The target is a thioesterase domain-containing protein from Bacteroidia.

Target sequence: MRKIINPFVHSKQHDYKCFGCSPLNDIGLQLEFWEDDHDVVCKWRPKKRFEGYMNVVHGGIQATLHDEVASWAVYTQCKTAGVTSNLDVRYKHPLMITDDEIAIRAHIETINRRLAIFKTTIEDHNGKLCSIGKVTYFLFPQDIAREKYHYPGVDAFFE

Starting antibody Fv, with each chain numbered sequentially: VH: EVQLVESGGGLVQPGGSLRLSCAASGFTFDDYEMNWVRQAPGKGLEWVSYITDDGDQSYYADSVKGRFTISRDNAKNSLYLQMNSLRAEDTAVYYCARTAYLRDIVEVFDHWGQGTLVTVSS VL: DIQLTQSPSSLSASVGDRVTITCQASQDIDTGLNWYQQKPGKAPKLLIYDASSLYTGVPSRFSGSGSGTDFTFTISSLQPEDIATYYCQQAGTGEMLTFGGGTKVEIK

Predicted structure:
Amino acid sequence: MRKIINPFVHSKQHDYKCFGCSPLNDIGLQLEFWEDDHDVVCKWRPKKRFEGYMNVVHGGIQATLHDEVASWAVYTQCKTAGVTSNLDVRYKHPLMITDDEIAIRAHIETINRRLAIFKTTIEDHNGKLCSIGKVTYFLFPQDIAREKYHYPGVDAFFE
Amino acid sequence: EVQLVESGGGLVQPGGSLRLSCAASGFTFDDYEMNWVRQAPGKGLEWVSYITDDGDQSYYADSVKGRFTISRDNAKNSLYLQMNSLRAEDTAVYYCARTAYLRDIVEVFDHWGQGTLVTVSS
Amino acid sequence: DIQLTQSPSSLSASVGDRVTITCQASQDIDTGLNWYQQKPGKAPKLLIYDASSLYTGVPSRFSGSGSGTDFTFTISSLQPEDIATYYCQQAGTGEMLTFGGGTKVEIK
Repeated sequence: MRKIINPFVHSKQHDYKCFGCSPLNDIGLQLEFWEDDHDVVCKWRPKKRFEGYMNVVHGGIQATLHDEVASWAVYTQCKTAGVTSNLDVRYKHPLMITDDEIAIRAHIETINRRLAIFKTTIEDHNGKLCSIGKVTYFLFPQDIAREKYHYPGVDAFFE
Repeated sequence: EVQLVESGGGLVQPGGSLRLSCAASGFTFDDYEMNWVRQAPGKGLEWVSYITDDGDQSYYADSVKGRFTISRDNAKNSLYLQMNSLRAEDTAVYYCARTAYLRDIVEVFDHWGQGTLVTVSS
Repeated sequence: DIQLTQSPSSLSASVGDRVTITCQASQDIDTGLNWYQQKPGKAPKLLIYDASSLYTGVPSRFSGSGSGTDFTFTISSLQPEDIATYYCQQAGTGEMLTFGGGTKVEIK
């Protein structure tokens, strides 16, 4: 697996506070991502402050994990910026909050012109499938991505 | 001023071939996806083909798949449609049309050429 | 494949009349529907995008509404220069882009 760099951290154009992935957001998830062949993976240690029911990661936080891993697959595999068009999450088993690392994964199911559909999964530290996402992104053309969304090119995401 | 000018239309026999051109000016051509849309005499609009801004991906209506090829030359600001195995039902005015994304995500055809007539007849 | 059914296929109305055209999609397309005007012998022009948004420079007598499968286009007070054929068009899903069959608007 290859580490994905967050090129937005030092942006001079805005104060970068993404809830999912900014290391500068004190109340956010501060997610990090890796490329694993044709997938994007996030490895994350759940924190108690994100619980819903006792010691279970809140369903809304799980939805954010599904969305963020898909968005980083847009950056690195679709090689553009995009916005979420649809987020469909099915919850199969409770995702327990432990000291252990969980895995969130995105895989491209289909790209059709400007729509990308991802299958996403969250597995607990034992590899148990806790939730599944179907995430649809609108993919910006390069001029919009570059000029309005500050997409720096795919190379900026890797060493 | 955005301008799109089609050329290359004419009379051709069934089974023949024809290549249409669309010359673009007044905008940065390689920033935009492009389309061909046709209109048979007295009939409605029918989308024919679409090509991405860099030319990497092309899409076709079922009625023309395998017979028509869309292409572009970004250095010459030109869009092309190669039409092979032409049929009488391909008789139409052919427009080139530029795709725009209003509010970044709403796909429209914001500029059209004036069209070029293709007549497929014995 | 998404099919668009426009109604009516033609109509005649007097100057100043309110004109209403409908477009029905074969499946839910949310607000992904545009309206174009085509005057005789001319290329189409965009009037309405995303079901209800007025394109820049288009007169305010033109409007659109709807979502899902049922859409309406309205000219609040028909003018002589509005003689044209009007097309609905869907975009943004699938490989295909689809136009409705058109509505020819004439002055009585």

All structures and binding effects here are computed estimates, and none has been tested experimentally.

Applied to this binder, H:D104Y is predicted to be highly detrimental (H: and L: mark the heavy and light chains, while target residues have no prefix). H:Asp104, in CDR-H3, forms a salt bridge with Lys148 and a hydrogen bond with Tyr149, and rests against Phe140 and Ile144. The mutant cannot be placed reliably on the target. Tyrosine removes the charge and adds bulk, either of which could be the cause.

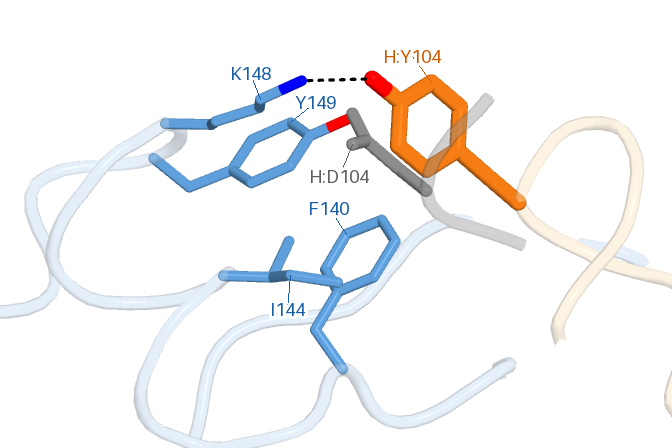
H:D104Y beside Phe140, Ile144, Lys148 and Tyr149, with the old side chain in gray, the new one in orange and target residues in blue. Each close-up shows one of several predicted models, with close polar atoms joined by dashes; the text follows the consensus of the predictions, so the two can differ.

According to the models, pairing H:Q57R with L:T93E appears to boost binding. H:Gln57 in CDR-H2 has no lasting contact, whereas arginine reaches Ile111 and hydrogen bonds to the backbone of Arg113. In CDR-L3, L:Glu93 keeps threonine's contact with Leu115 and adds a backbone hydrogen bond to Asn112. A fuller grip on this stretch of the target may explain the gain, though neither change can be credited alone. Both enter the parent sequence.

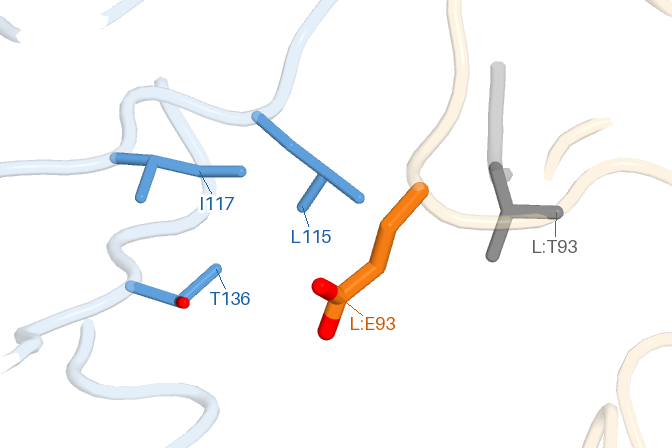
L:T93E with Leu115, Ile117 and Thr136.

With H:Y50W and H:Y59L in CDR-H2, predicted binding is diminished. Both new side chains still lie against Arg113, but leucine gives up the contact H:Tyr59 makes with Asn112 and its hydrogen bond to the Ile111 backbone. That loss is a plausible cause, although the larger ring at H:50 may contribute.

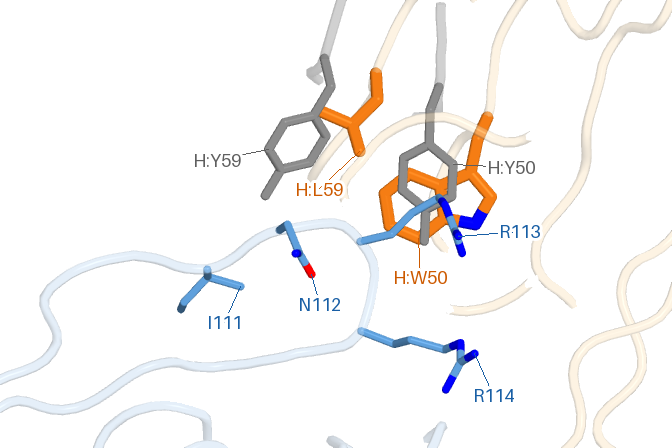
H:Y50W and H:Y59L alongside Ile111, Asn112, Arg113 and Arg114.

Between the parent sequence and the H:Y59D mutant, the better predicted binder is the parent. An acid might seem a good match for a loop carrying two arginines, but aspartate makes no steady contact, while tyrosine spans Ile111, Asn112 and Arg113. Together with the leucine mutant, this suggests that the position needs tyrosine's reach and hydrogen bonding.

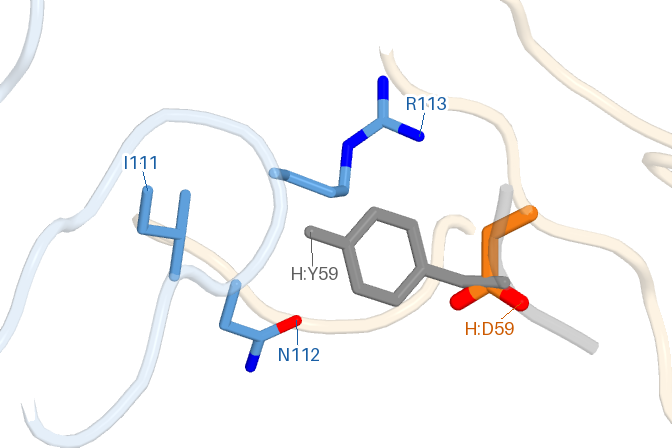
H:Y59D with Ile111, Asn112 and Arg113.

Combining H:D104I and H:E107I in CDR-H3 is predicted to be very harmful to binding. In the parent sequence, these acids form salt bridges with Lys148 and Arg113, respectively. Isoleucine can form neither, and the models settle on no reliable bound arrangement. Lost charge pairing is the likely reason, but the two contributions cannot be separated.

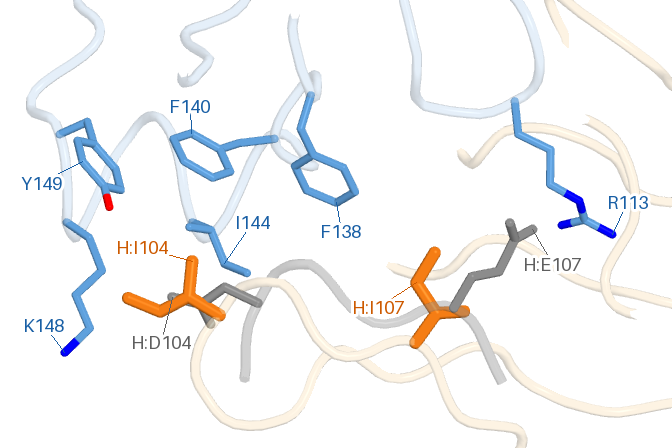
H:D104I and H:E107I with Arg113, Phe138, Phe140, Ile144, Lys148 and Tyr149.

By the calculations, H:E33W in CDR-H1 appears to be about neutral. The glutamate's salt bridge to Arg114 gives way to a ring lying against both Arg113 and Arg114. Elsewhere, H:Tyr101 gains a hydrogen bond to Arg114, while H:Asp53 loses its salt bridge to that residue. Aromatic faces often suit arginine, so the gains may roughly offset the losses. The parent sequence keeps its glutamate.

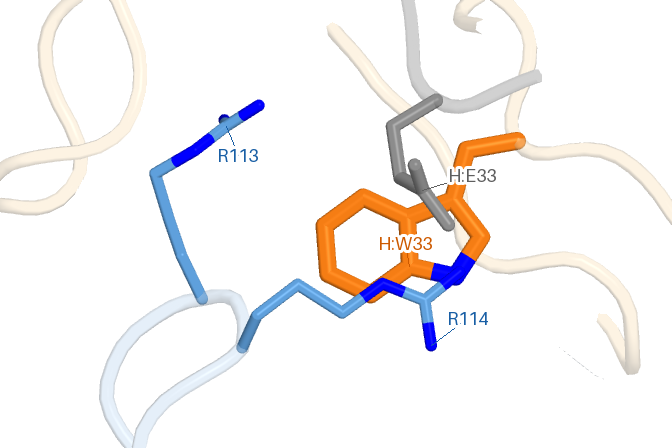
H:E33W next to Arg113 and Arg114.

In the presence of H:Y50A, modeled binding appears weaker. H:Tyr50 presses against Arg113, which alanine hardly reaches, and the hydrogen bond from H:Tyr59 to Ile111 also disappears. The ring probably both covers the arginine and helps hold neighboring contacts in place.

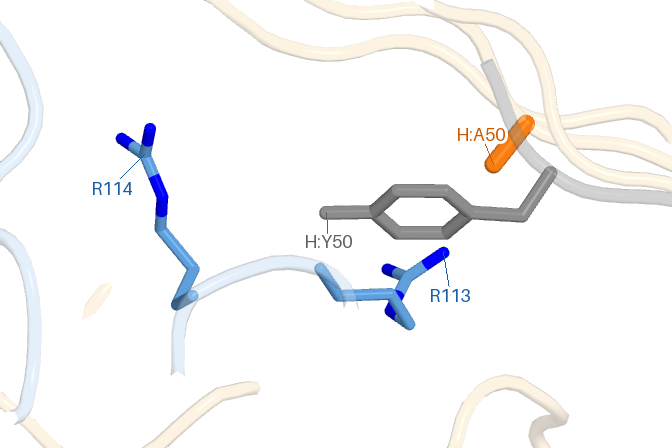
H:Y50A with Arg113 and Arg114.

Set against a mutant carrying H:Y101W and L:G94T, the parent sequence is expected to bind better. In CDR-H3, tryptophan keeps the tyrosine's contacts with Arg114 and Phe138 and adds Pro141. In CDR-L3, threonine preserves glycine's backbone hydrogen bond to Arg113. No contact is lost, so the contacts do not explain the decline, and either change could be responsible.

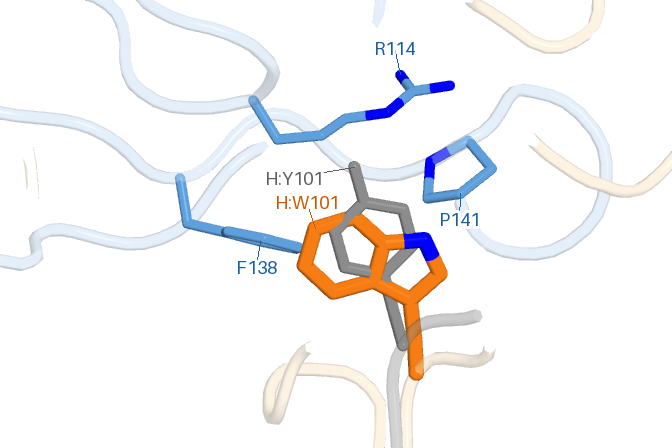
H:Y101W with Arg114, Phe138 and Pro141.

In this binder, H:R57K is predicted to be detrimental to binding. Lysine preserves the positive charge, but only grazes Ile111 and lacks arginine's hydrogen bond to the Arg113 backbone. Charge alone seems insufficient here, and arginine's length and broad, flat tip may be what fits.

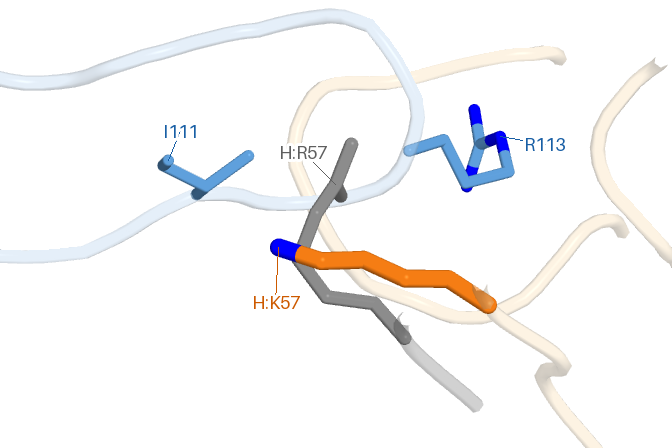
H:R57K beside Ile111 and Arg113.

In the models, H:Y50H together with L:L97G appears to compromise binding. H:Tyr50 and L:Leu97 both sit against Arg113, and their smaller replacements scarcely reach it. As with alanine at H:50, the salt bridge from H:Asp53 to Arg114 and the hydrogen bond from H:Tyr59 to Ile111 also go. Leaving Arg113 less enclosed is the likely cost, though each change's share is unknown.

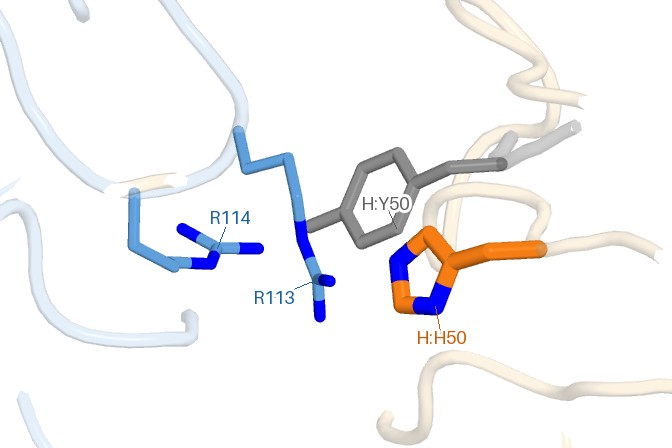
H:Y50H with Arg113 and Arg114.

With H:Y101F in place, predicted binding is sharply diminished. H:Tyr101 rests on Arg114 and Phe138, and although phenylalanine lacks only the hydroxyl, the mutant yields no dependable model of the complex. The tryptophan mutant also lacked this group, so it may matter. However, the tyrosine shows no hydrogen bond to the target in the parent sequence, and the contacts leave the size of the drop unexplained.

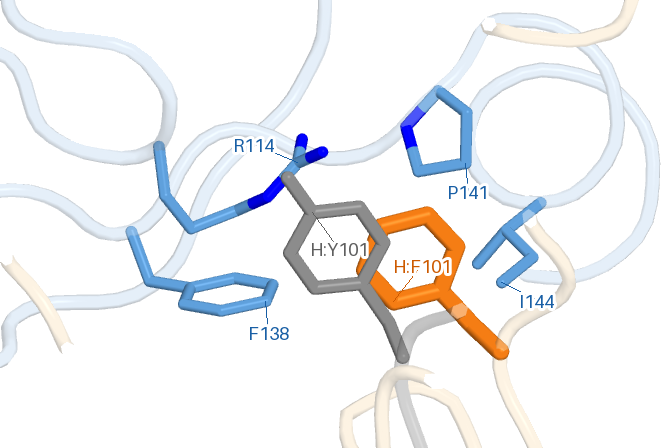
H:Y101F among Arg114, Phe138, Pro141 and Ile144.

Of the parent sequence and the H:T52W mutant, the better predicted binder by far is the mutant. H:Thr52 in CDR-H2 has no consistent contact with the target. Tryptophan lies against Arg113, Arg114 and Leu139 and hydrogen bonds to the Arg113 backbone, while H:Arg57 gives up its own bond to that backbone. The large ring probably fills space that threonine leaves empty, offering a flat face to the arginines and a nonpolar surface to the leucine. The change joins the parent sequence.

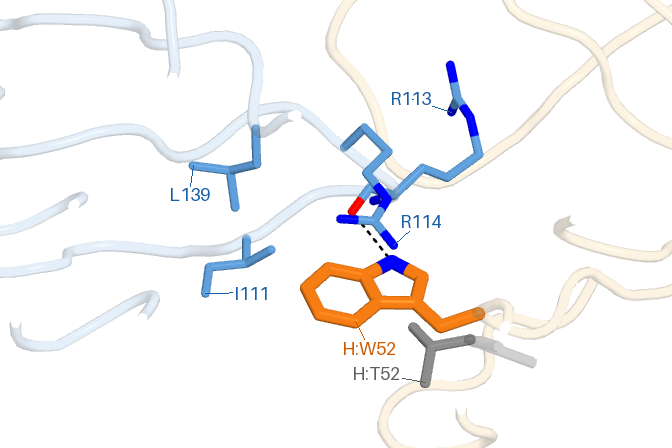
H:T52W with Ile111, Arg113, Arg114 and Leu139.

Applied together in CDR-L3, L:A91G and L:E95V are predicted to be roughly neutral for binding. Alanine and glycine at L:91 both only brush Arg113. Valine keeps the backbone hydrogen bond that L:Glu95 makes to Arg113 and adds contact with Asn112, while L:Met96 loses a backbone hydrogen bond to Arg113. These small shifts may cancel, and neither change is kept.

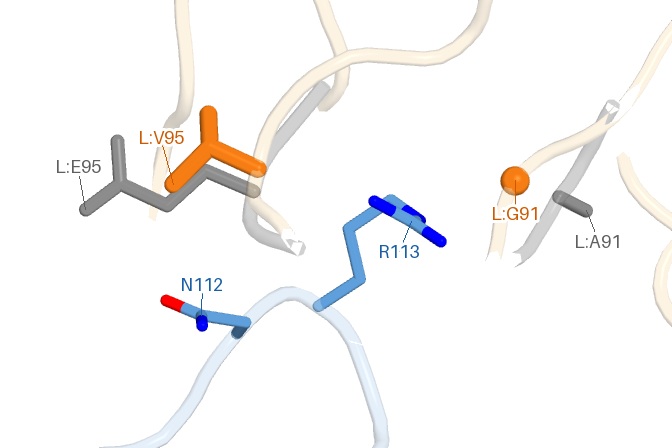
L:A91G and L:E95V near Asn112 and Arg113.

Going by the calculations, L:E95K appears to leave binding about the same. Lysine touches Asn112 and retains the backbone hydrogen bond to Arg113. With glutamate, valine and lysine all tolerated, this position seems to act mainly through its backbone. The parent sequence is unchanged.

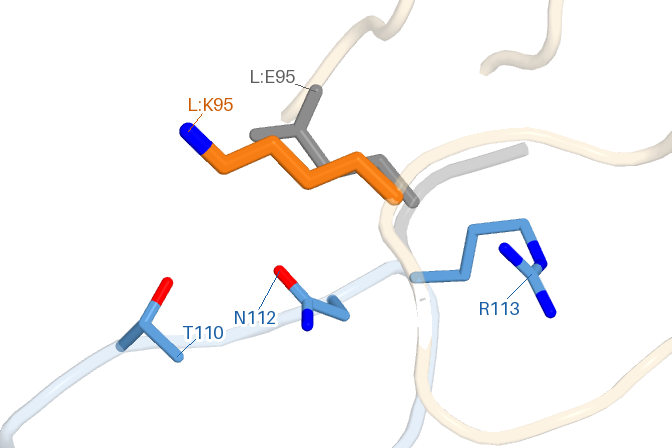
L:E95K with Thr110, Asn112 and Arg113.

In the presence of H:E33D, modeled binding appears enhanced. Aspartate keeps the salt bridge to Arg114 with a side chain one carbon shorter, and H:Asp53 gains contact with Pro141 and a hydrogen bond to the Gln142 backbone. Since tryptophan was tolerated here, the charge seems not to be essential, but the shorter acid may let the neighboring loop settle closer to the target. This change is kept.

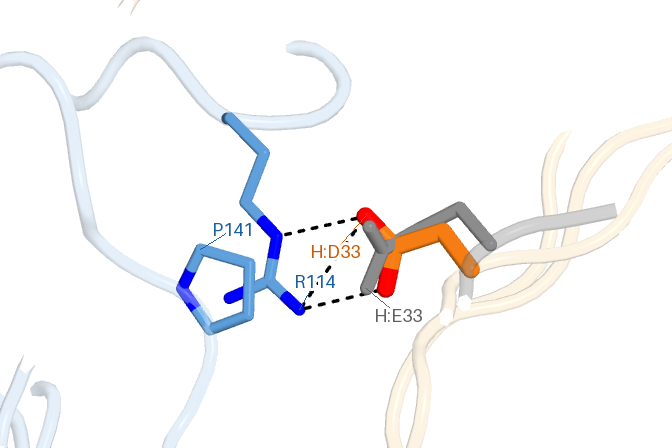
H:E33D with Arg114 and Pro141.

The best design overall carries H:E33D, H:T52W, H:Q57R and L:T93E. It is predicted to bind far better than the starting antibody, and its interface is modeled with confidence.

Final sequence: VH: EVQLVESGGGLVQPGGSLRLSCAASGFTFDDYDMNWVRQAPGKGLEWVSYIWDDGDRSYYADSVKGRFTISRDNAKNSLYLQMNSLRAEDTAVYYCARTAYLRDIVEVFDHWGQGTLVTVSS VL: DIQLTQSPSSLSASVGDRVTITCQASQDIDTGLNWYQQKPGKAPKLLIYDASSLYTGVPSRFSGSGSGTDFTFTISSLQPEDIATYYCQQAGEGEMLTFGGGTKVEIK

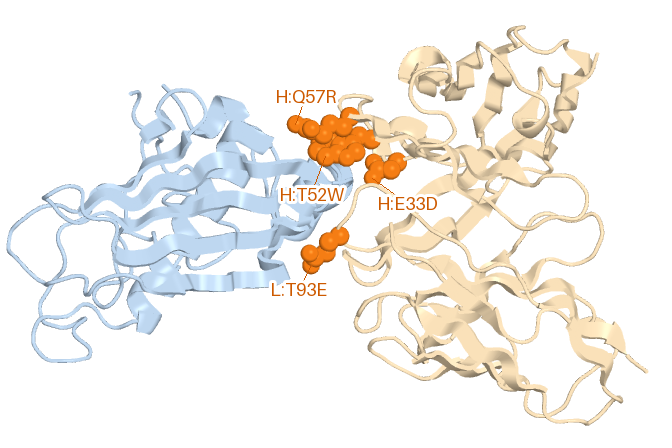
The whole final complex, with the target in pale blue, the binder in pale orange and the side chains that differ from the start as orange spheres.

Against this target, the predictions favor a binder that surrounds Arg113 and Arg114 with rings and acids. H:Tyr50, H:Trp52, H:Tyr59 and H:Tyr101 supply the rings, with L:Leu97 adding nonpolar cover. H:Glu107 pairs with Arg113, and H:Asp33 and H:Asp53 pair with Arg114, the shorter acid being preferred at H:33. Around this core, the models favor arginine at H:57 against Ile111, an acid at H:104 facing Lys148, and a CDR-L3 backbone that hydrogen bonds to Asn112 and Arg113, with some freedom of side chain at L:95.

The predictions argue against trading the CDR-H3 acids for uncharged side chains, shrinking the residues that enclose Arg113, or assuming that a conservative swap is safe at H:57 or H:101. The largest predicted gain comes from keeping those anchors and placing a big aromatic side chain at H:52, where it reaches both arginines and Leu139.